Designing a minibinder against a HypC/HybG/HupF family chaperone

The target is a HypC/HybG/HupF family hydrogenase formation chaperone from Pseudomonadota.

Target sequence: MCVATPVQVVESQEVMSLCRGRNGDESVNMLLIGQQPVGTWVLSFLGWAREVIDEQRAKEIDLALDGLQQIMDGADAIDVAYHFPGLGQTAVEVGP

Starting binder: GFFFFPPSAKSEDGLIAFIAKSQQIILHFKKADDPEKRKRLRRIGRKIIKVIEEIIENPEADEEFRKEVIEALKVIKKVNQ

Every structure and every effect on binding described here is a computer prediction, not a measurement.

1. The starting binder, our first parent, takes F to L at position 18, S to R at 22, K to N at 47 and E to Y at 54. This design comes out far behind in the prediction. In the parent, binder F18 rests on target A64, L68, I71 and F84, and binder K47 forms a salt bridge with target D76. Shortening both may remove important anchors, but the variant cannot be reliably placed on the target.

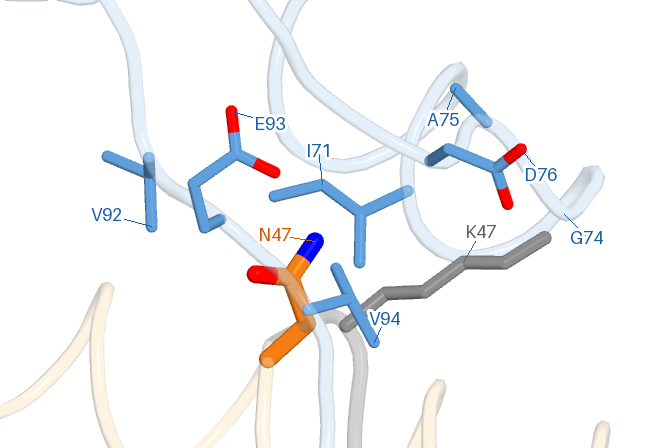
K to N at position 47 near target I71, A75 and D76, with the old side chain gray, the new one orange and target residues blue. Here and below, any dashes link polar atoms that lie close in one sampled model; the text follows the consensus of the predictions, so the two can differ.

2. Together, K to Y at position 10, S to N at 22, I to V at 25 and E to P at 54 are expected to hurt greatly. No dependable pose emerges. Valine offers less bulk where binder I25 meets target L68 and M72, and proline may distort the binder's second helix.

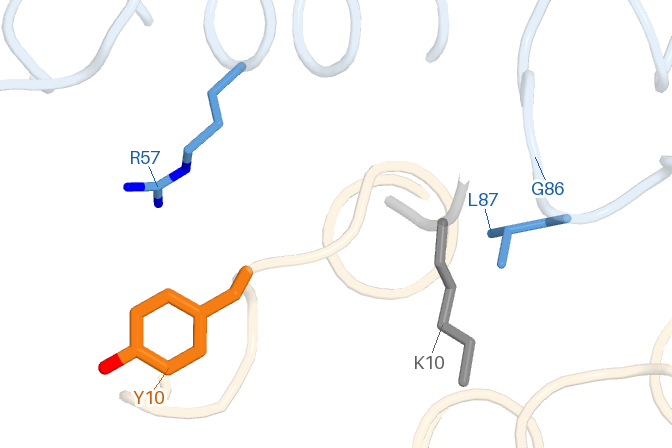
K to Y at position 10, overlaid on the parent's pose, with target R57, G86 and L87.

3. With F to L at position 5, G to V at 14, L to A at 15 and I to L at 55, the design falls far behind in the prediction. Binder A15 still touches target F84 but no longer reaches target L87, while binder V14 presses on target E60 and I61. The binder shifts, and its D13 loses a salt bridge to target R57. Redistributing bulk along the first helix may spoil the fit.

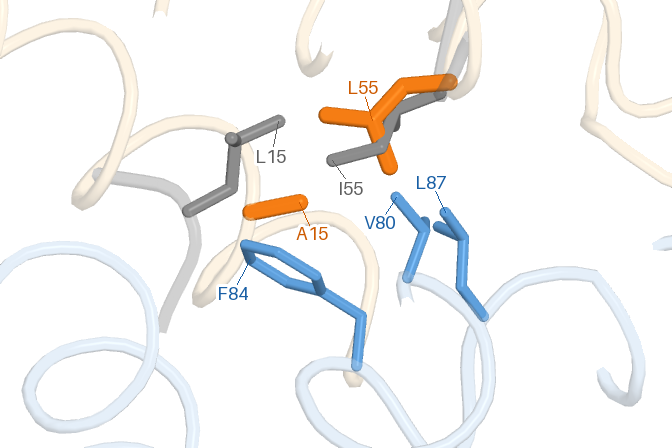
I to L at position 55 and L to A at 15, with target V80, F84 and L87.

4. Pairing F to V at position 3 with V to W at 51 is expected to hurt badly. Binder F3 only grazes the target, whereas binder V51 sits against target I78 and F84. Tryptophan may be too large there, though the model finds no trustworthy pose to check.

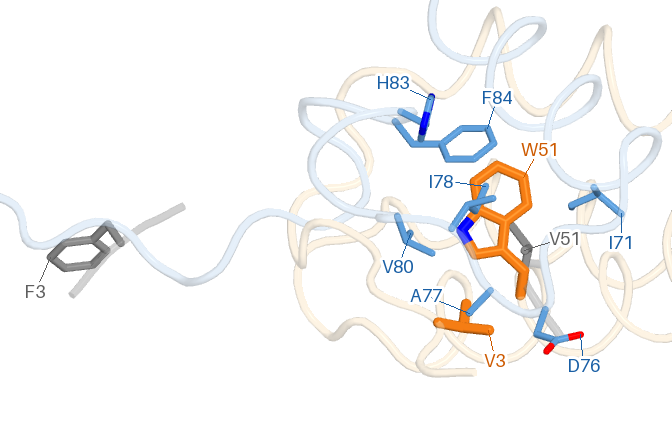
V to W at position 51 and F to V at 3, overlaid on the parent's pose, with target I78, V80 and F84.

5. S to T at position 22 plus E to P at 54 comes out behind in the prediction. Either residue at 22 only brushes target L68. Position 54 loses its packing against target V80, and the binder moves. Proline, lacking the backbone hydrogen that a helix uses for bonding, is a plausible cause.

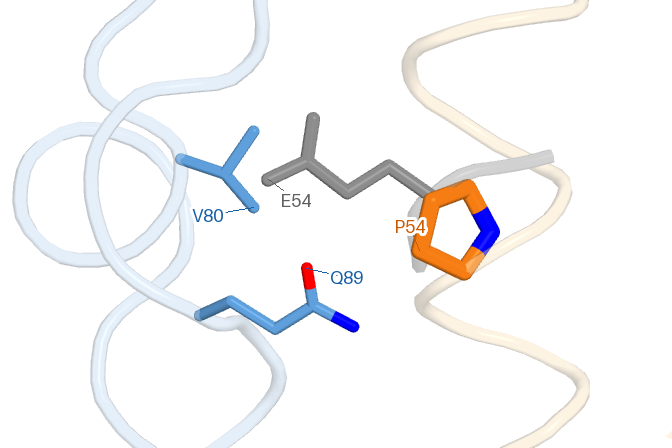
E to P at position 54, with target V80 and Q89.

6. S to G at position 11 plus E to N at 54 comes out ahead in the prediction and becomes the parent. In the binder's opening loop, G11 makes a backbone hydrogen bond to target E60, where serine simply packed. Binder N54 trades contact with target V80 for a hydrogen bond to target T90 and packing on target V92. Glycine's flexibility or asparagine's short, neutral amide could explain the gain.

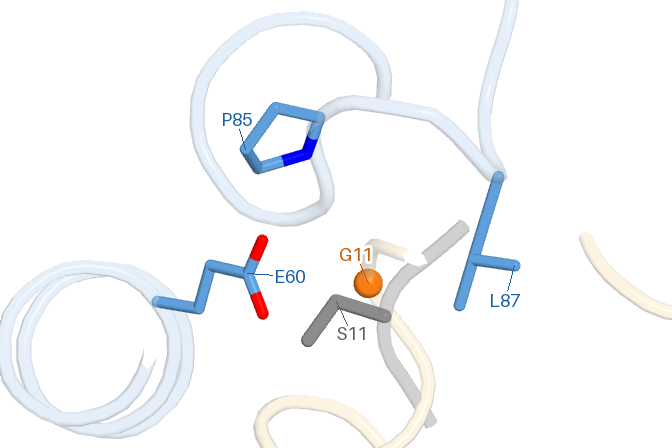
S to G at position 11, with target E60, P85 and L87.

7. Q to E at position 24 and K to E at 78 leave the prediction about level, so the parent stays. Binder E24 keeps the contact with target M1 and adds packing and a hydrogen bond at target C2, while position 78 makes no lasting contact. Extra contacts need not improve predicted binding.

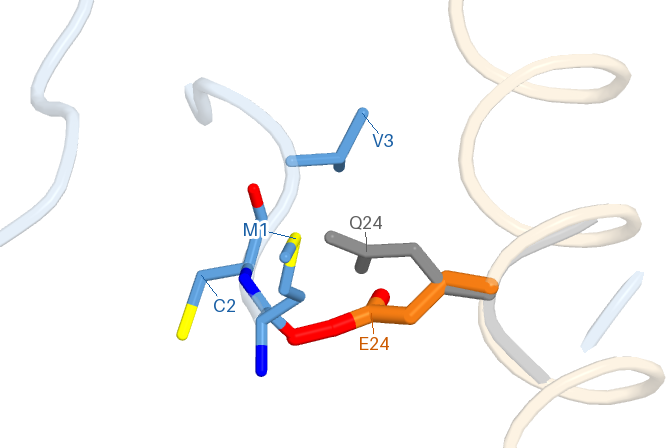
Q to E at position 24, with target M1, C2 and V3.

8. Next come D to Q at position 13, F to Q at 18, I to F at 48 and N to Q at 58, which are expected to hurt severely. The model cannot settle on a pose. Binder F18 and I48 both cover target L68 and I71, so a polar residue at one and a larger ring at the other probably suit this hydrophobic patch poorly.

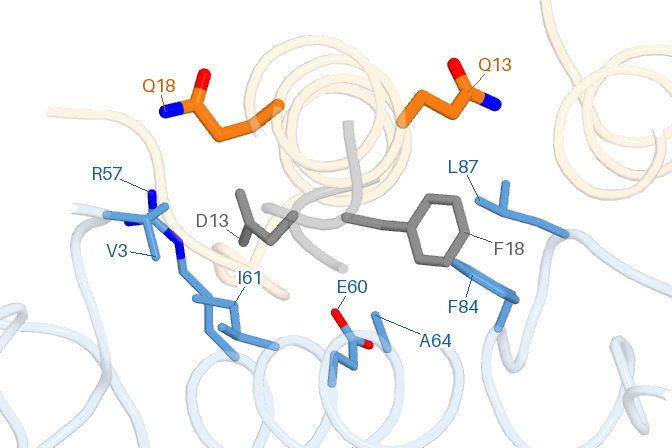
F to Q at position 18 and D to Q at 13, overlaid on the parent's pose, with target R57, I61, A64 and F84.

9. Combining F to W at position 18, Q to D at 24, R to I at 43 and K to R at 47 puts the design far behind in the prediction. Binder W18 reaches target G67 and I78 but leaves target A64. Binder I43 loses target P96, and binder R47, though still positive, lacks the salt bridge to target D76 and the hydrogen bond to target G95. Any of these changes may contribute.

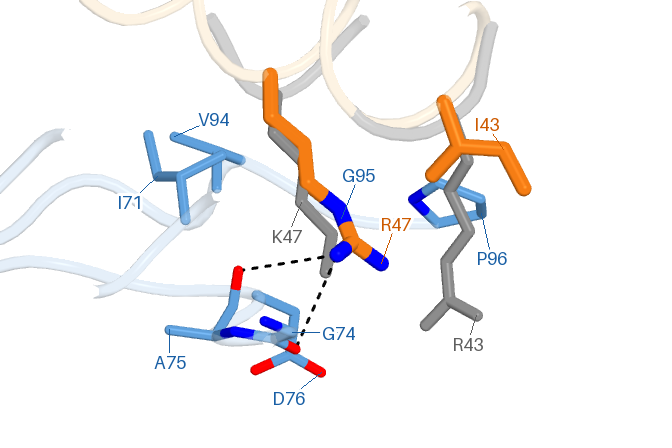
K to R at position 47 and R to I at 43, with target D76, G95 and P96.

10. E to R at position 12, D to N at 13, K to N at 21 and I to F at 44 are jointly expected to hurt. Binder N13 replaces the salt bridge with hydrogen bonds, and binder F44 touches more of the hydrophobic patch. Binder N21 gains a hydrogen bond to target A4 but loses target L65 and L68, suggesting that lysine's long carbon chain is useful for packing.

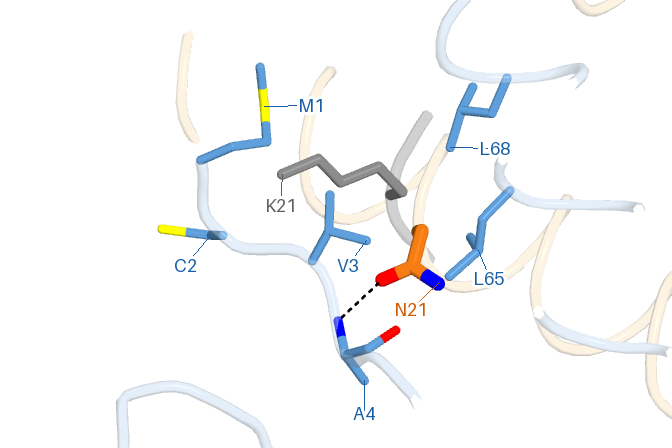
K to N at position 21, with target V3, A4, L65 and L68.

11. With A to D at position 17 and K to R at 50, the design comes out behind in the prediction. Position 50 meets target V94 either way. Binder D17 puts a charge against hydrophobic target I61, the likelier cost, and binder G11 loses its hydrogen bond.

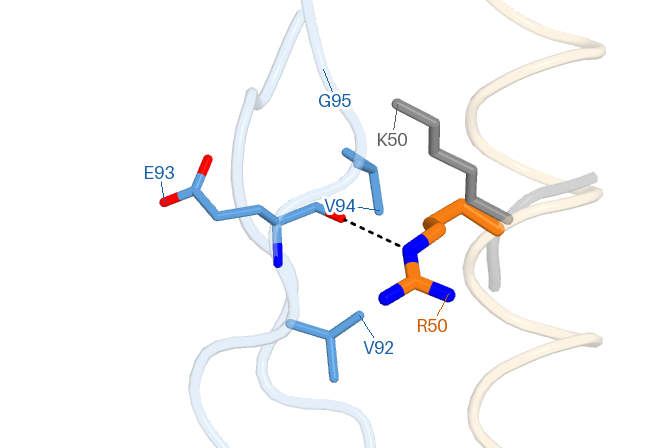
K to R at position 50, with target V92, E93 and V94.

12. F to H at position 5, G to H at 14, I to W at 25 and F to W at 29 are expected to hurt greatly. Binder H14 gains contacts, including target F84 and L87, but binder W25 loses target L68 and binder G11 loses its hydrogen bond. As in design 3, a side chain at 14 may crowd the interface.

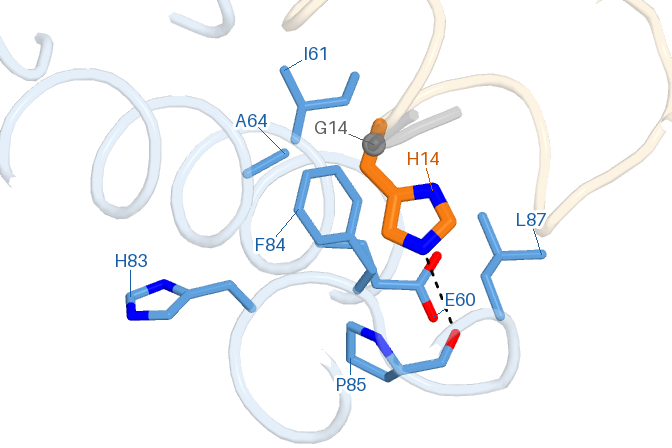
G to H at position 14, with target E60, F84, P85 and L87.

13. The design with P to D at position 7, Q to M at 24, I to Y at 48 and K to V at 50 lands far behind in the prediction. Its placement is uncertain. Tyrosine may overfill the space beside target L68 and I71, as phenylalanine may in design 8.

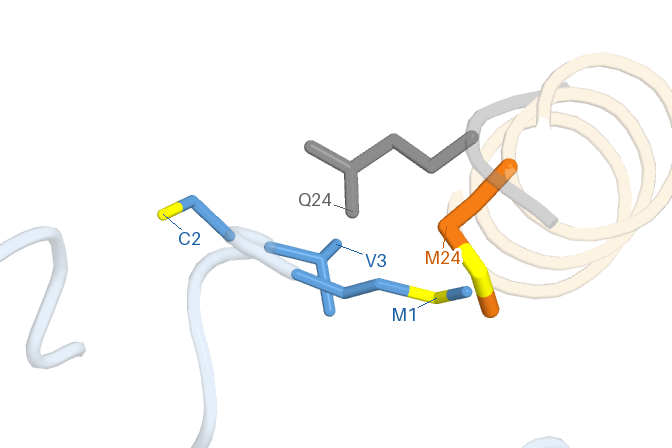
Q to M at position 24, overlaid on the parent's pose, with target M1, C2 and V3.

14. A to E at position 20 with Q to E at 24 is expected to make little difference, and neither is kept. Position 20 still only skims target V3, and 24 still rests on target M1. This edge appears to tolerate negative charge.

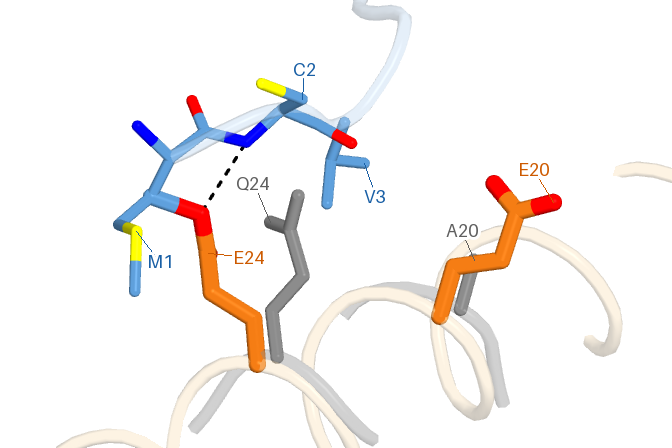
Q to E at position 24 and A to E at 20, with target M1, C2 and V3.

15. F to V at position 4, D to A at 13, A to E at 20 and K to R at 50 are together expected to help, giving a new parent. Binder A13 packs against target R57 and I61. It gives up the salt bridge but also removes a negative charge beside target E60, perhaps a worthwhile trade. Binder V4 and E20 make no steady contact, binder R50 keeps target V94, and binder K10 now meets target P85 and G86. No single edit can take the credit.

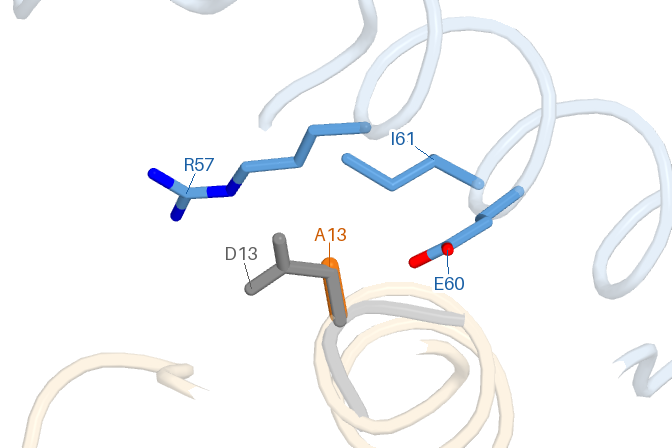
D to A at position 13, with target R57, E60 and I61.

16. F to M at position 18, I to V at 25, R to K at 50 and E to D at 60 leave the binder behind its parent in the prediction. Binder M18 loses target A64 and I71, and binder V25 loses target L68. This thinner packing seems to outweigh a new hydrogen bond from binder K50 to the backbone of target V94.

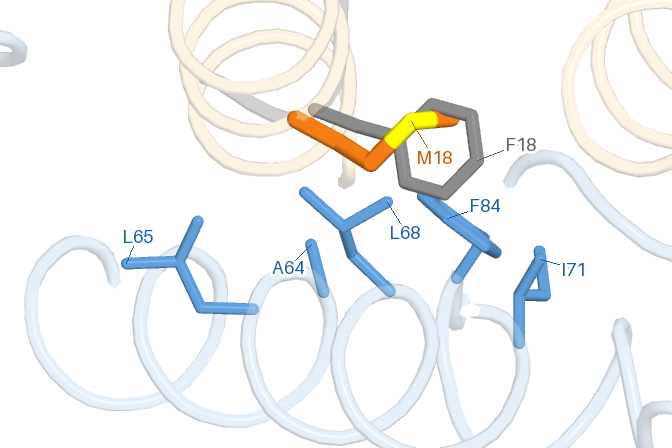
F to M at position 18, with target A64, L68, I71 and F84.

17. S to P at position 8 and K to P at 10 come out about even in the prediction and are not carried forward. Binder P8 gains target R57, while binder P10 gives up target P85 and G86. The loop seems to accommodate proline without benefiting.

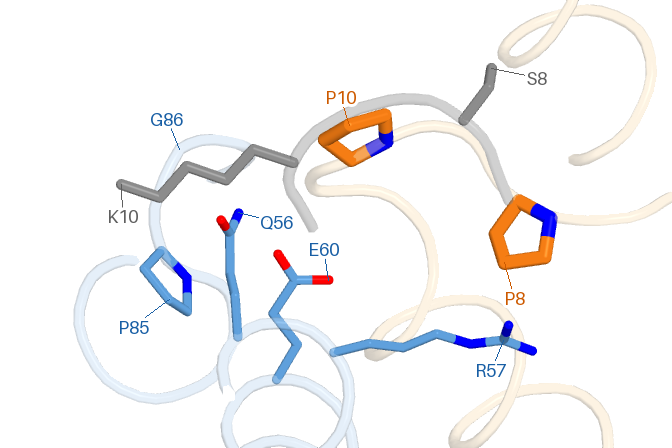
K to P at position 10 and S to P at 8, with target R57, P85 and G86.

Design 15, which also carries the edits of design 6, is the best overall. It comes out ahead of the start in the prediction, with a confidently modelled interface.

Final binder: GFFVFPPSAKGEAGLIAFIEKSQQIILHFKKADDPEKRKRLRRIGRKIIRVIENIIENPEADEEFRKEVIEALKVIKKVNQ

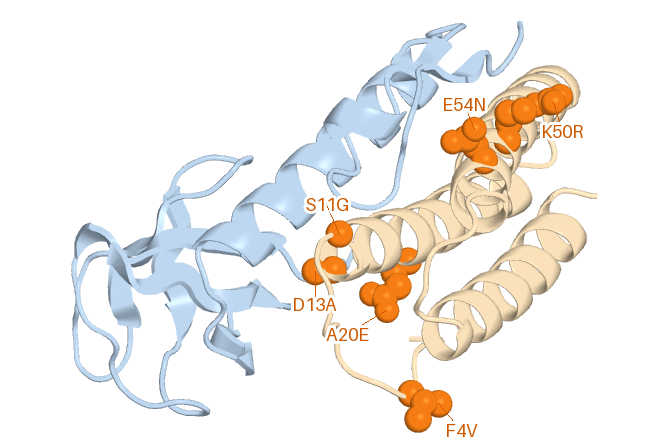
The final complex, with the target pale blue, the binder pale orange and side chains that differ from the start as orange spheres.

The predictions favor a closely fitted hydrophobic face over target L68, I71, M72, I78, V80, F84 and L87. The binder supplies it with phenylalanine at 18 and aliphatic side chains at 15, 25, 44, 48, 51 and 55. Around that face, they favor lysine at 21 for packing and at 47 for pairing with target D76, small residues at 11, 13, 14 and 17 facing the target helix, and asparagine at 54.

They disfavor designs that replace binder F18, trim 15 or 25, put large rings at 25, 48 or 51, or place aspartate at 17 or proline at 54. Because every design combines edits, each of these preferences remains an inference.